# Shaping a minibinder against a nucleotidyltransferase

The target, a nucleotidyltransferase from the Bacteroidota/Chlorobiota group: MDKKYALNIAKRFSAEIKNIISAENVILFGSYAKGNYHKWSDIDIAIIVKNSNFDYFDIYKKLGAITLKLDTRIEPIIMDRTKDYSGFIESIKKEGIVIRS

The starting binder, 88 residues long: MSEEERREAALARFRRRAEQKAEQIIAKAKRENSEQLLASFLFELVKVFSEDVEEDEDEYLTEEDRQRLQEEVLEELDEVIAEVRKLR

Structure prediction before any mutation:
């Protein structure tokens, strides 16, 4: 598995979640974005939302169903932009690869 | 071991790992108050499909087996979510 594959998977994942969650941004980050991945690395995908007024169990179950169809190494992380006190979202936007903006 | 016996063993190992993950998530729910963190642990069940194992389970499982296991994991996710909600 390589970076081109991870980008393709991230794009397909971004398309699949459109009807599940209103993402402001979808960003590939972690080892695949930095280029220091190995065969078993997770495909880390940040889902940036304006607010978290939803049921996390319902959303993550639906995300799980999508990853079962696409690639089970996908690790989606929902990040509420109004609750990012550490600046982690800005770090991901700077160092990651924006799939959807 | 025959090919069928190896296939049955691979299915049993997968199901055992999925059951163990489900038990771990429920146990964490007794100690964790963050709904978001608990929900993210649901992916430990999904990750059973990509776990590094002693044998290559993909070698013996058919596409029908994989689809069946996916349905089982989705059902187990529902059961785990129901159990976690009871603890809240």
């Amino acid at each position: 598995m390589d970076k081109k594959y991870a980008l393709n998977i991230a794009k397909r994942f971004s398309a699949e979640i459109k009807n599940i969650i209103s993402a402001e941004n979808v960003i590939l980050f972690g080892s695949y974005a930095k280029g220091n991945y190995h065969k078993w690395s997770d495909i880390d995908i940040a889902i940036i939302v304006k607010n978290s007024n939803f049921d996390y169990f319902d959303i993550y179950k639906k995300l799980g169903a999508i990853t079962l169809k696409l690639d089970t190494r996908i690790e989606p992380i929902i990040m509420d932009r109004t609750k990012d006190y550490s600046g982690f979202i800005e770090s991901i936007k700077k160092e990651g690869i924006v799939i959807r903006s | 071991m025959s090919e069928e016996e190896r296939r049955e063993a691979a299915l049993a190992r997968f199901r055992r790992r999925a059951e163990q993950k489900a038990e771990q998530i429920i146990a964490k729910a007794k100690r964790e108050n963050s709904e978001q963190l608990l929900a993210s642990f649901l992916f430990e069940l999904v990750k059973v499909f990509s776990e590094d194992v002693e044998e290559d389970e993909d070698e013996y499982l058919t596409e029908e087996d994989r689809q069946r296991l996916q349905e089982e994991v989705l059902e187990e996710l529902d059961e785990v979510i129901a159990e976690v909600r009871k603890l809240r």

The site spans a helical target surface from Tyr56 to Leu68, strand residues around Pro76, and loops carrying Trp40, Asp42 and Thr72. The binder meets it with its second and third helices. All structures and binding outcomes here come from computation, not laboratory measurement. Each variant makes replacements in the parent, the best binder so far.

## The loops and the helical surface

How does affinity compare if the starting binder gains Ser50→Lys and Leu77→Ile?

Prediction: it is higher, and this variant becomes the parent. Lys50 gives up serine's hydrogen bond to target Thr72 but reaches target Arg73, while binder Glu54 takes over bonding to Thr72. Ile77 adds contact with target Lys61. Either replacement could be responsible.

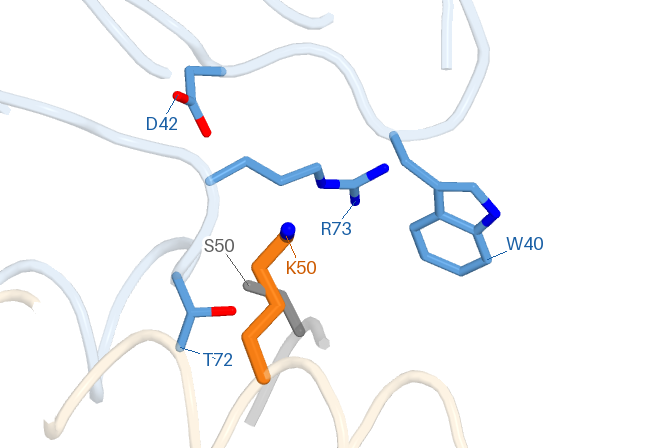
Ser50→Lys near target Trp40, Asp42, Thr72 and Arg73, with the old side chain gray, the new one orange and target residues blue. Here and below, any dashes link polar atoms that lie close in one sampled model; the text goes by what most predictions agree on, which may be fewer bonds.

Do Glu35→Asp and Val53→Met tend to improve or spoil binding?

Prediction: they tend to spoil it. Position 35 still touches target Phe57, and position 53 still has no stable partner. Binder Glu54 loses its hold on target Thr72, which may outweigh a new salt bridge from binder Lys50 to target Asp42.

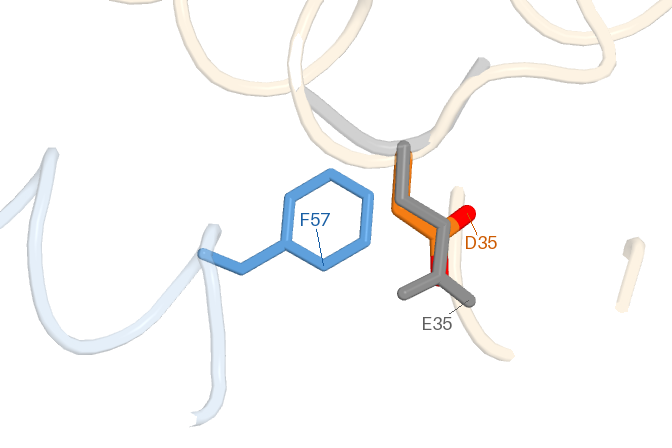
Glu35→Asp beside target Phe57.

Do Val46→Trp, Lys47→Asp and Ile81→Tyr help or hurt?

Prediction: they hurt badly, leaving no reliable docking. In the parent, Val46 rests on target Leu68 and Thr72, and Ile81 on target Phe57 and Lys61, where large rings may not fit. Lys47 pairs with target Asp42 and Glu75, which would probably repel an aspartate.

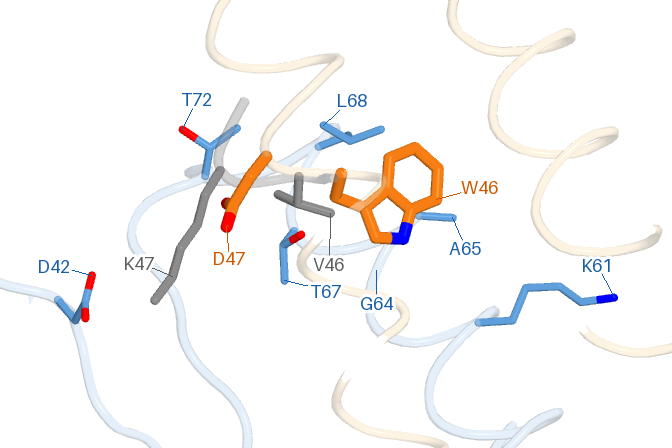
Val46→Trp and Lys47→Asp near target Asp42, Leu68 and Thr72.

Do Glu35→Asp, Gln36→Ala and Gln70→Lys improve the fit?

Prediction: yes, binding improves, and all three carry forward. Ala36 still touches target Tyr56 despite losing glutamine's hydrogen bonds. Lys70 bonds to the backbone of target Leu68, and binder Lys50 engages target Trp40 and Asp42. Asp35 also appears in a weaker variant, so it is unlikely to explain the gain alone.

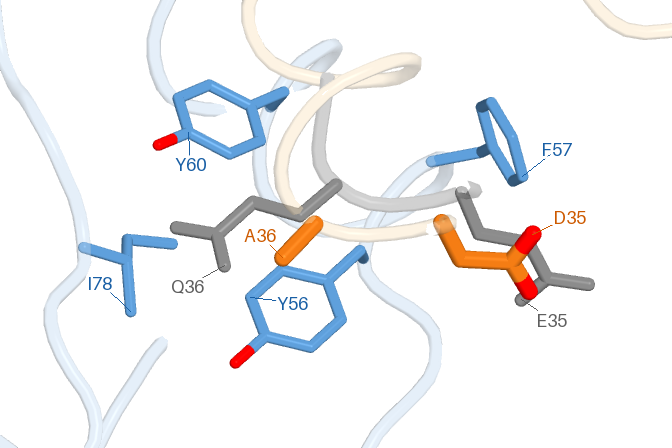
Gln36→Ala and Glu35→Asp near target Tyr56, Phe57, Tyr60 and Ile78.

## Around the target's aromatic patch

What happens to affinity with Ala39→Pro, Phe49→Met and Arg85→Gln?

Prediction: it is far lower, with no dependable placement. The parent's Ala39 nestles against target Tyr56, Phe57 and Tyr60, and proline may distort its helix. Glutamine cannot reproduce Arg85's salt bridges to target Asp55 and Asp58, and methionine removes a ring lying on target Leu68 and Thr72.

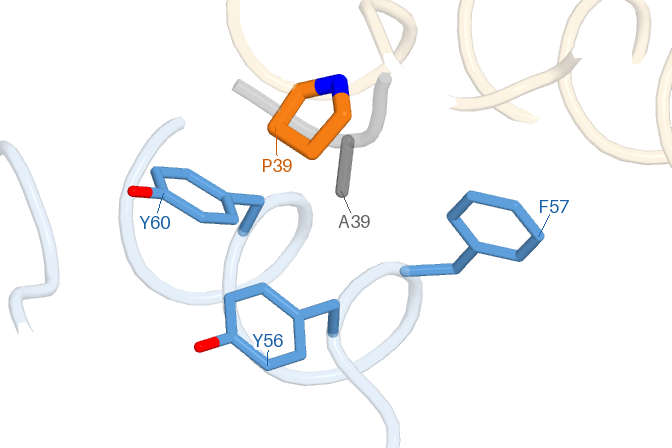
Ala39→Pro beside target Tyr56, Phe57 and Tyr60.

Is binding improved or spoiled by Ala36→Leu, Ala39→Gly and Ile81→Pro?

Prediction: it is severely spoiled. The binder shifts, positions 36 and 81 lose their steady contacts, and Gly39 only grazes target Tyr60 and Ile77. Glycine and proline both tend to destabilize helices, which may contribute.

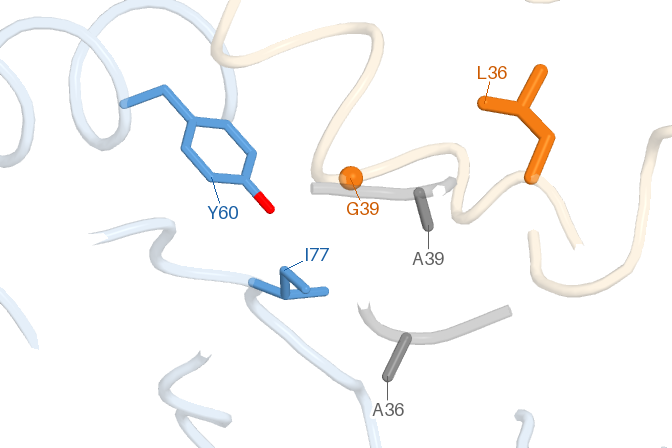
Ala39→Gly and Ala36→Leu near target Tyr60 and Ile77, with the parent laid onto the new pose.

Would Leu38→Phe with Glu55→Asp hurt or help?

Prediction: the pair hurts. Phe38 meets target Phe57 as leucine does, but the binder's shorter Asp55 scarcely reaches target Trp40. Binder Lys50 also loses Trp40, suggesting a looser grip on that loop.

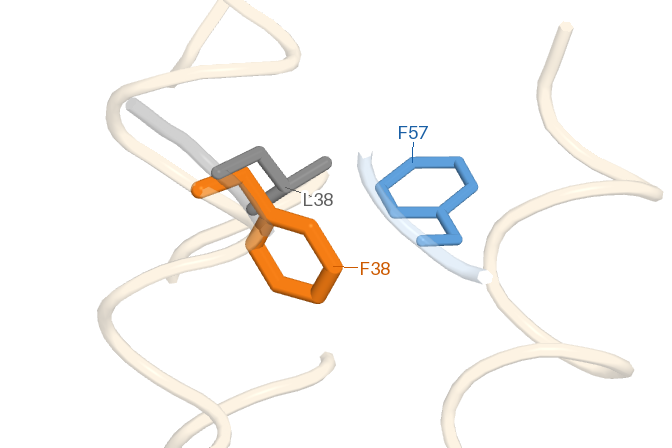
Leu38→Phe beside target Phe57.

Is the interface better matched with Asp35→Met, Ala39→Met and Glu54→Trp?

Prediction: no, binding worsens greatly. Both methionines touch the aromatic patch, yet binder Ala36, Leu38 and Ser40 lose it, as though the added bulk props the helix away. Trp54 also forfeits glutamate's contacts with target Trp40 and Thr72.

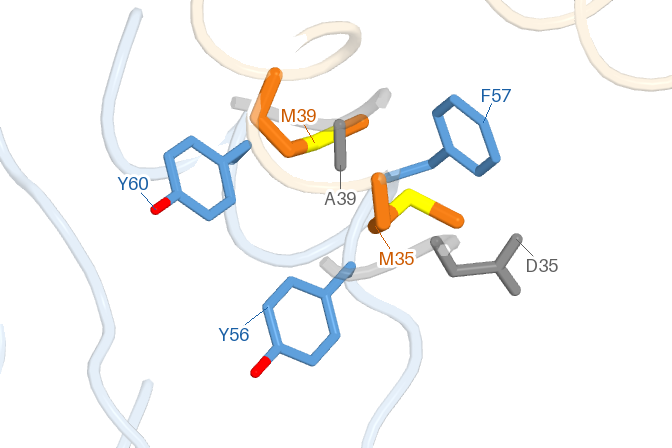
Ala39→Met and Asp35→Met against target Tyr56, Phe57 and Tyr60.

How would a variant with Ala39→Tyr and Glu55→Leu compare in affinity?

Prediction: it is much weaker. Tyr39 touches the same three target rings as alanine, and Leu55 stays on target Trp40. However, binder Ala36 and Ser40 again lose target Tyr56 and Tyr60, which suggests crowding at position 39.

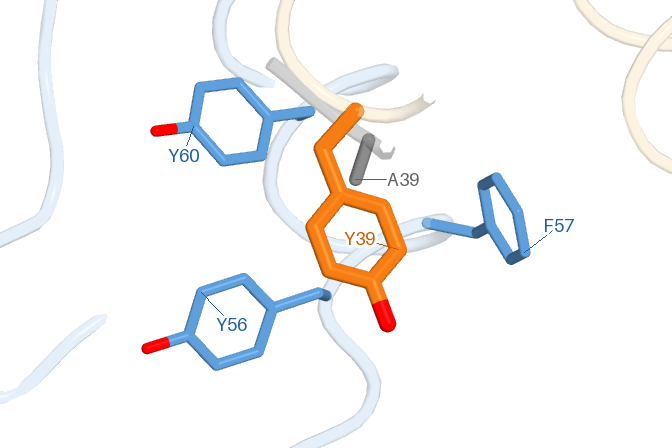
Ala39→Tyr against target Tyr56, Phe57 and Tyr60.

Are Leu38→Glu, Ser40→Asp and Val84→Ile likely to improve or spoil binding?

Prediction: they spoil it considerably. Positions 38 and 84 stay on target Phe57, and Asp40 hydrogen-bonds to target Tyr60, but binder Arg85 loses its salt bridge to target Asp58. Removing water from two new acids against an aromatic surface is plausibly costly.

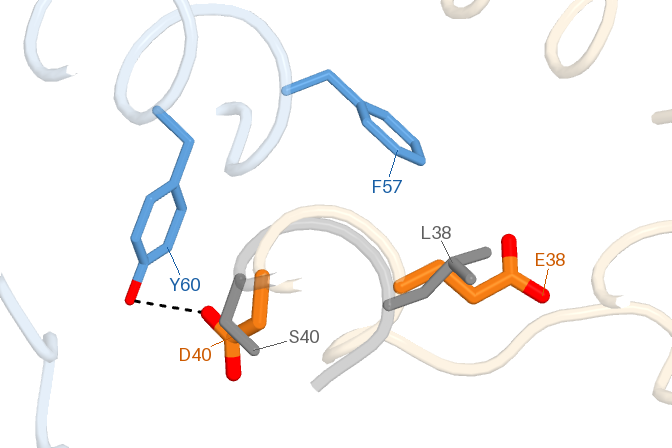
Leu38→Glu and Ser40→Asp near target Phe57 and Tyr60.

## Along the two binding helices

Does combining Ala36→Gln, Leu74→Ile and Ile77→Met help or hurt?

Prediction: neither, so the parent stays. Ile74 keeps target Ala65 and Leu68, and Met77 keeps target Lys61. Gln36 regains hydrogen bonds to target Tyr56 and the Ile78 backbone, perhaps offset by binder Lys50 and Glu54 leaving target Trp40.

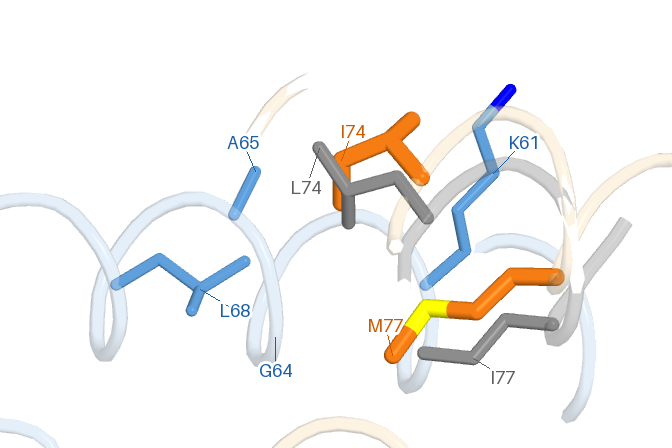
Leu74→Ile and Ile77→Met near target Lys61, Gly64, Ala65 and Leu68.

Do Leu38→Asn, Phe43→Ala and Val46→His make the surfaces more complementary?

Prediction: no, binding is far worse, with no credible docked arrangement. The parent's Phe43 covers target Tyr60, Leu63, Gly64, Thr67 and Pro76, a space alanine would probably leave empty. The other replacements put polar groups where hydrophobic side chains meet target Phe57 and Leu68.

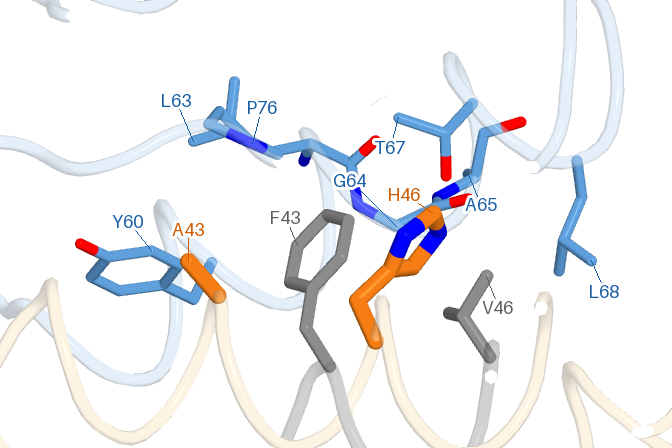
Phe43→Ala and Val46→His near target Tyr60, Gly64, Leu68 and Pro76, with the variant laid onto the parent's pose.

Where does affinity go with Asp35→Gly, Ala39→Met and Lys50→Gln?

Prediction: far lower. Gln50 hydrogen-bonds to target Thr72 but lacks lysine's salt bridge to target Asp42, and Gly35 lets go of target Phe57. With Met39 present, binder Ala36 and Ser40 once more lose their contacts.

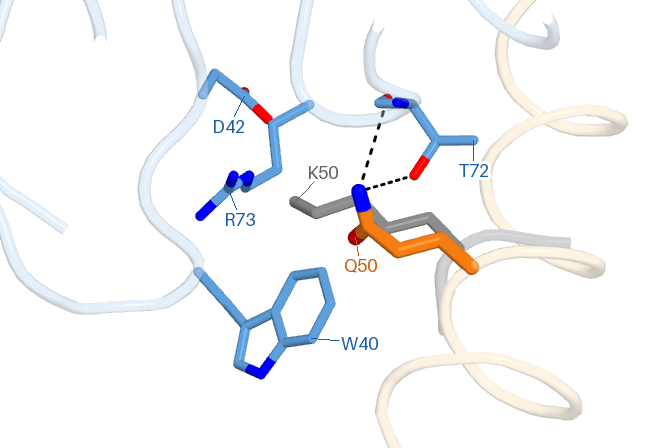
Lys50→Gln near target Trp40, Asp42, Thr72 and Arg73.

Will Ala39→Ile and Ile77→Pro improve binding or spoil it?

Prediction: they spoil it heavily, and the binder finds no convincing position. Branched isoleucine may crowd the target rings around position 39, while proline may kink the third helix where it meets target Lys61.

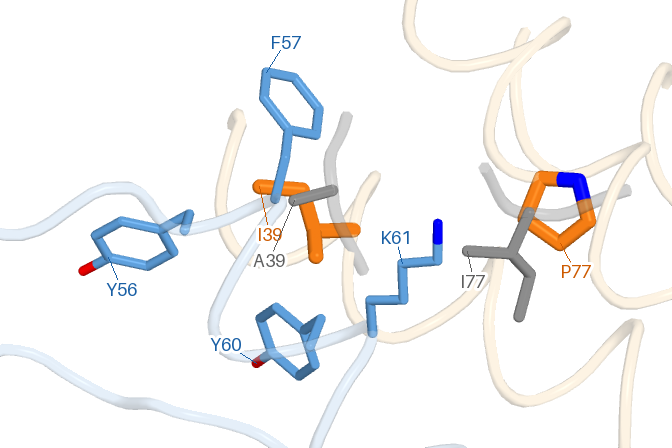
Ala39→Ile and Ile77→Pro near target Tyr56, Phe57, Tyr60 and Lys61.

Are Asp35→Ser, Glu54→Thr and Glu55→Gln helpful or harmful?

Prediction: harmful. Ser35 keeps target Phe57, but Thr54 loses the hydrogen bond to target Thr72, and Gln55 leaves target Trp40. Weaker attachment to the loops is a likely reason.

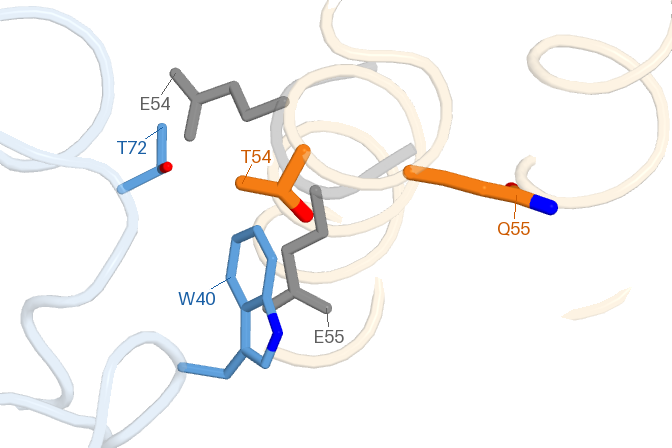
Glu54→Thr and Glu55→Gln near target Trp40 and Thr72.

Does the fit improve with Val46→Ser, Leu74→Phe and Val84→Met?

Prediction: no, binding deteriorates sharply, and the docking is uncertain. The parent's Val46 and Leu74 share target Leu68, so serine may leave a gap while phenylalanine crowds target Ala65. The effect of Met84, at a position facing target Phe57, cannot be separated out.

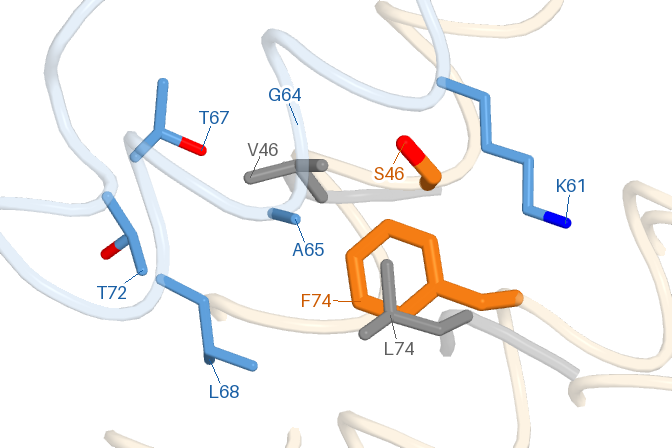
Leu74→Phe and Val46→Ser near target Ala65, Leu68 and Thr72.

## The surface between Tyr60 and Pro76

How does affinity respond to Leu38→Asn, Phe43→Arg and Glu55→Asn?

Prediction: it falls steeply, and no trustworthy complex emerges. Arg43 would bring charge onto the largely nonpolar surface that phenylalanine covers. The shorter or more polar asparagines may also weaken contact with target Phe57 and Trp40.

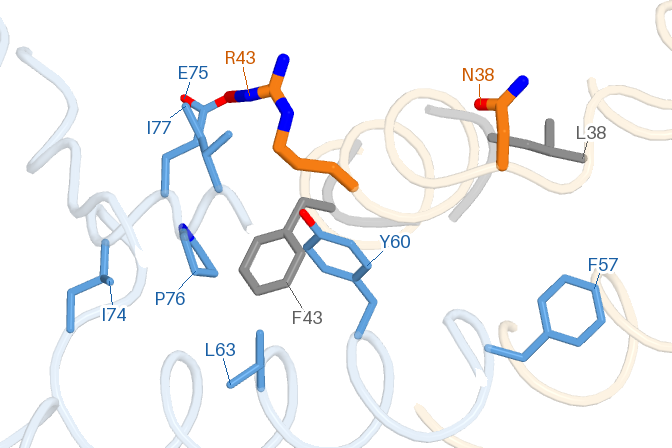
Phe43→Arg and Leu38→Asn near target Phe57, Tyr60, Leu63 and Pro76.

Do Phe43→Trp and Lys70→Val tend to strengthen or spoil binding?

Prediction: they spoil it markedly. Trp43 keeps phenylalanine's partners, but binder Ser40 loses target Tyr60, possibly through crowding. Val70 still touches target Leu68 but cannot make lysine's hydrogen bond to its backbone.

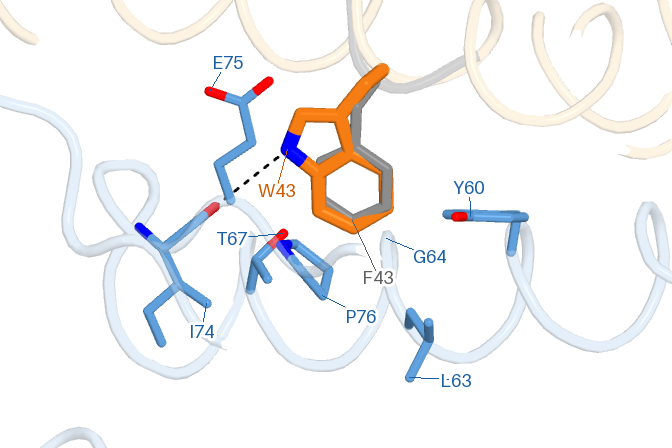
Phe43→Trp near target Tyr60, Gly64, Thr67 and Pro76.

Would Leu38→Val, Phe43→Met and Ile77→Phe help or hurt?

Prediction: they help, and all three are kept. Val38 stays on target Phe57, and Met43 retains the old ring's partners except target Leu63. Phe77 extends from target Lys61 to Gly64, whose lack of a side chain may leave room for a ring. Flexible methionine could accommodate this packing, though no replacement is tested alone.

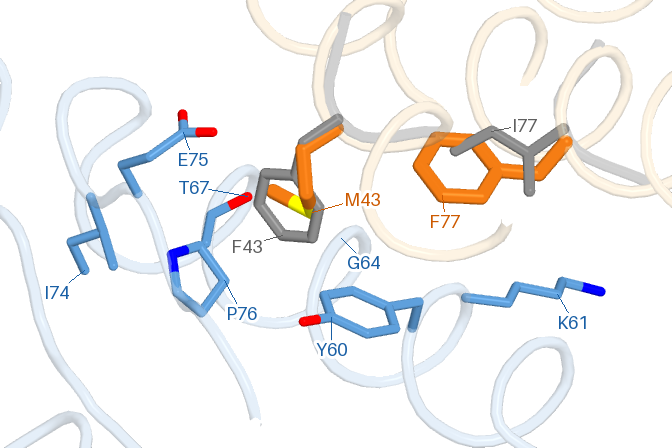
Phe43→Met and Ile77→Phe near target Tyr60, Lys61, Gly64, Thr67 and Pro76.

## What the target wants

That last variant is the best overall, with a confidently modelled interface and predicted binding far better than the starting binder's: MSEEERREAALARFRRRAEQKAEQIIAKAKRENSDALVASFLMELVKVFKEDVEEDEDEYLTEEDRQRLKEEVLEEFDEVIAEVRKLR

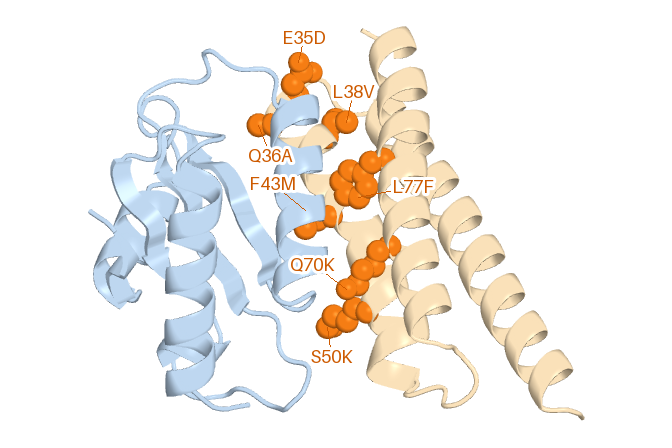
The final complex, with the target pale blue, the binder pale orange and side chains that differ from the start as orange spheres.

Because replacements come in groups, the lessons for single positions are inferences. The predictions favor alanine at binder position 39, against target Tyr56, Phe57 and Tyr60, since every variant changing it fares far worse. Binder position 43 suits methionine or phenylalanine over target Gly64 and Pro76. Hydrophobic side chains complete the core: binder Val38, Ile81 and Val84 on target Phe57, binder Val46, Phe49 and Leu74 on target Leu68, and binder Phe77 over target Lys61 and Gly64.

At the rim, the predictions favor long charged side chains. Binder Lys47, Asp78 and Arg85 pair with target Asp42, Lys61 and Asp55/Asp58 respectively. Binder Lys50, Glu54 and Glu55 hold the target's Thr72 and Trp40 loops, and binder Lys70 bonds to the target backbone at Leu68.

They disfavor proline in the binding helices, extra bulk at binder position 39, alanine, arginine or tryptophan at 43, and polar residues replacing the hydrophobic ones at 38 and 46.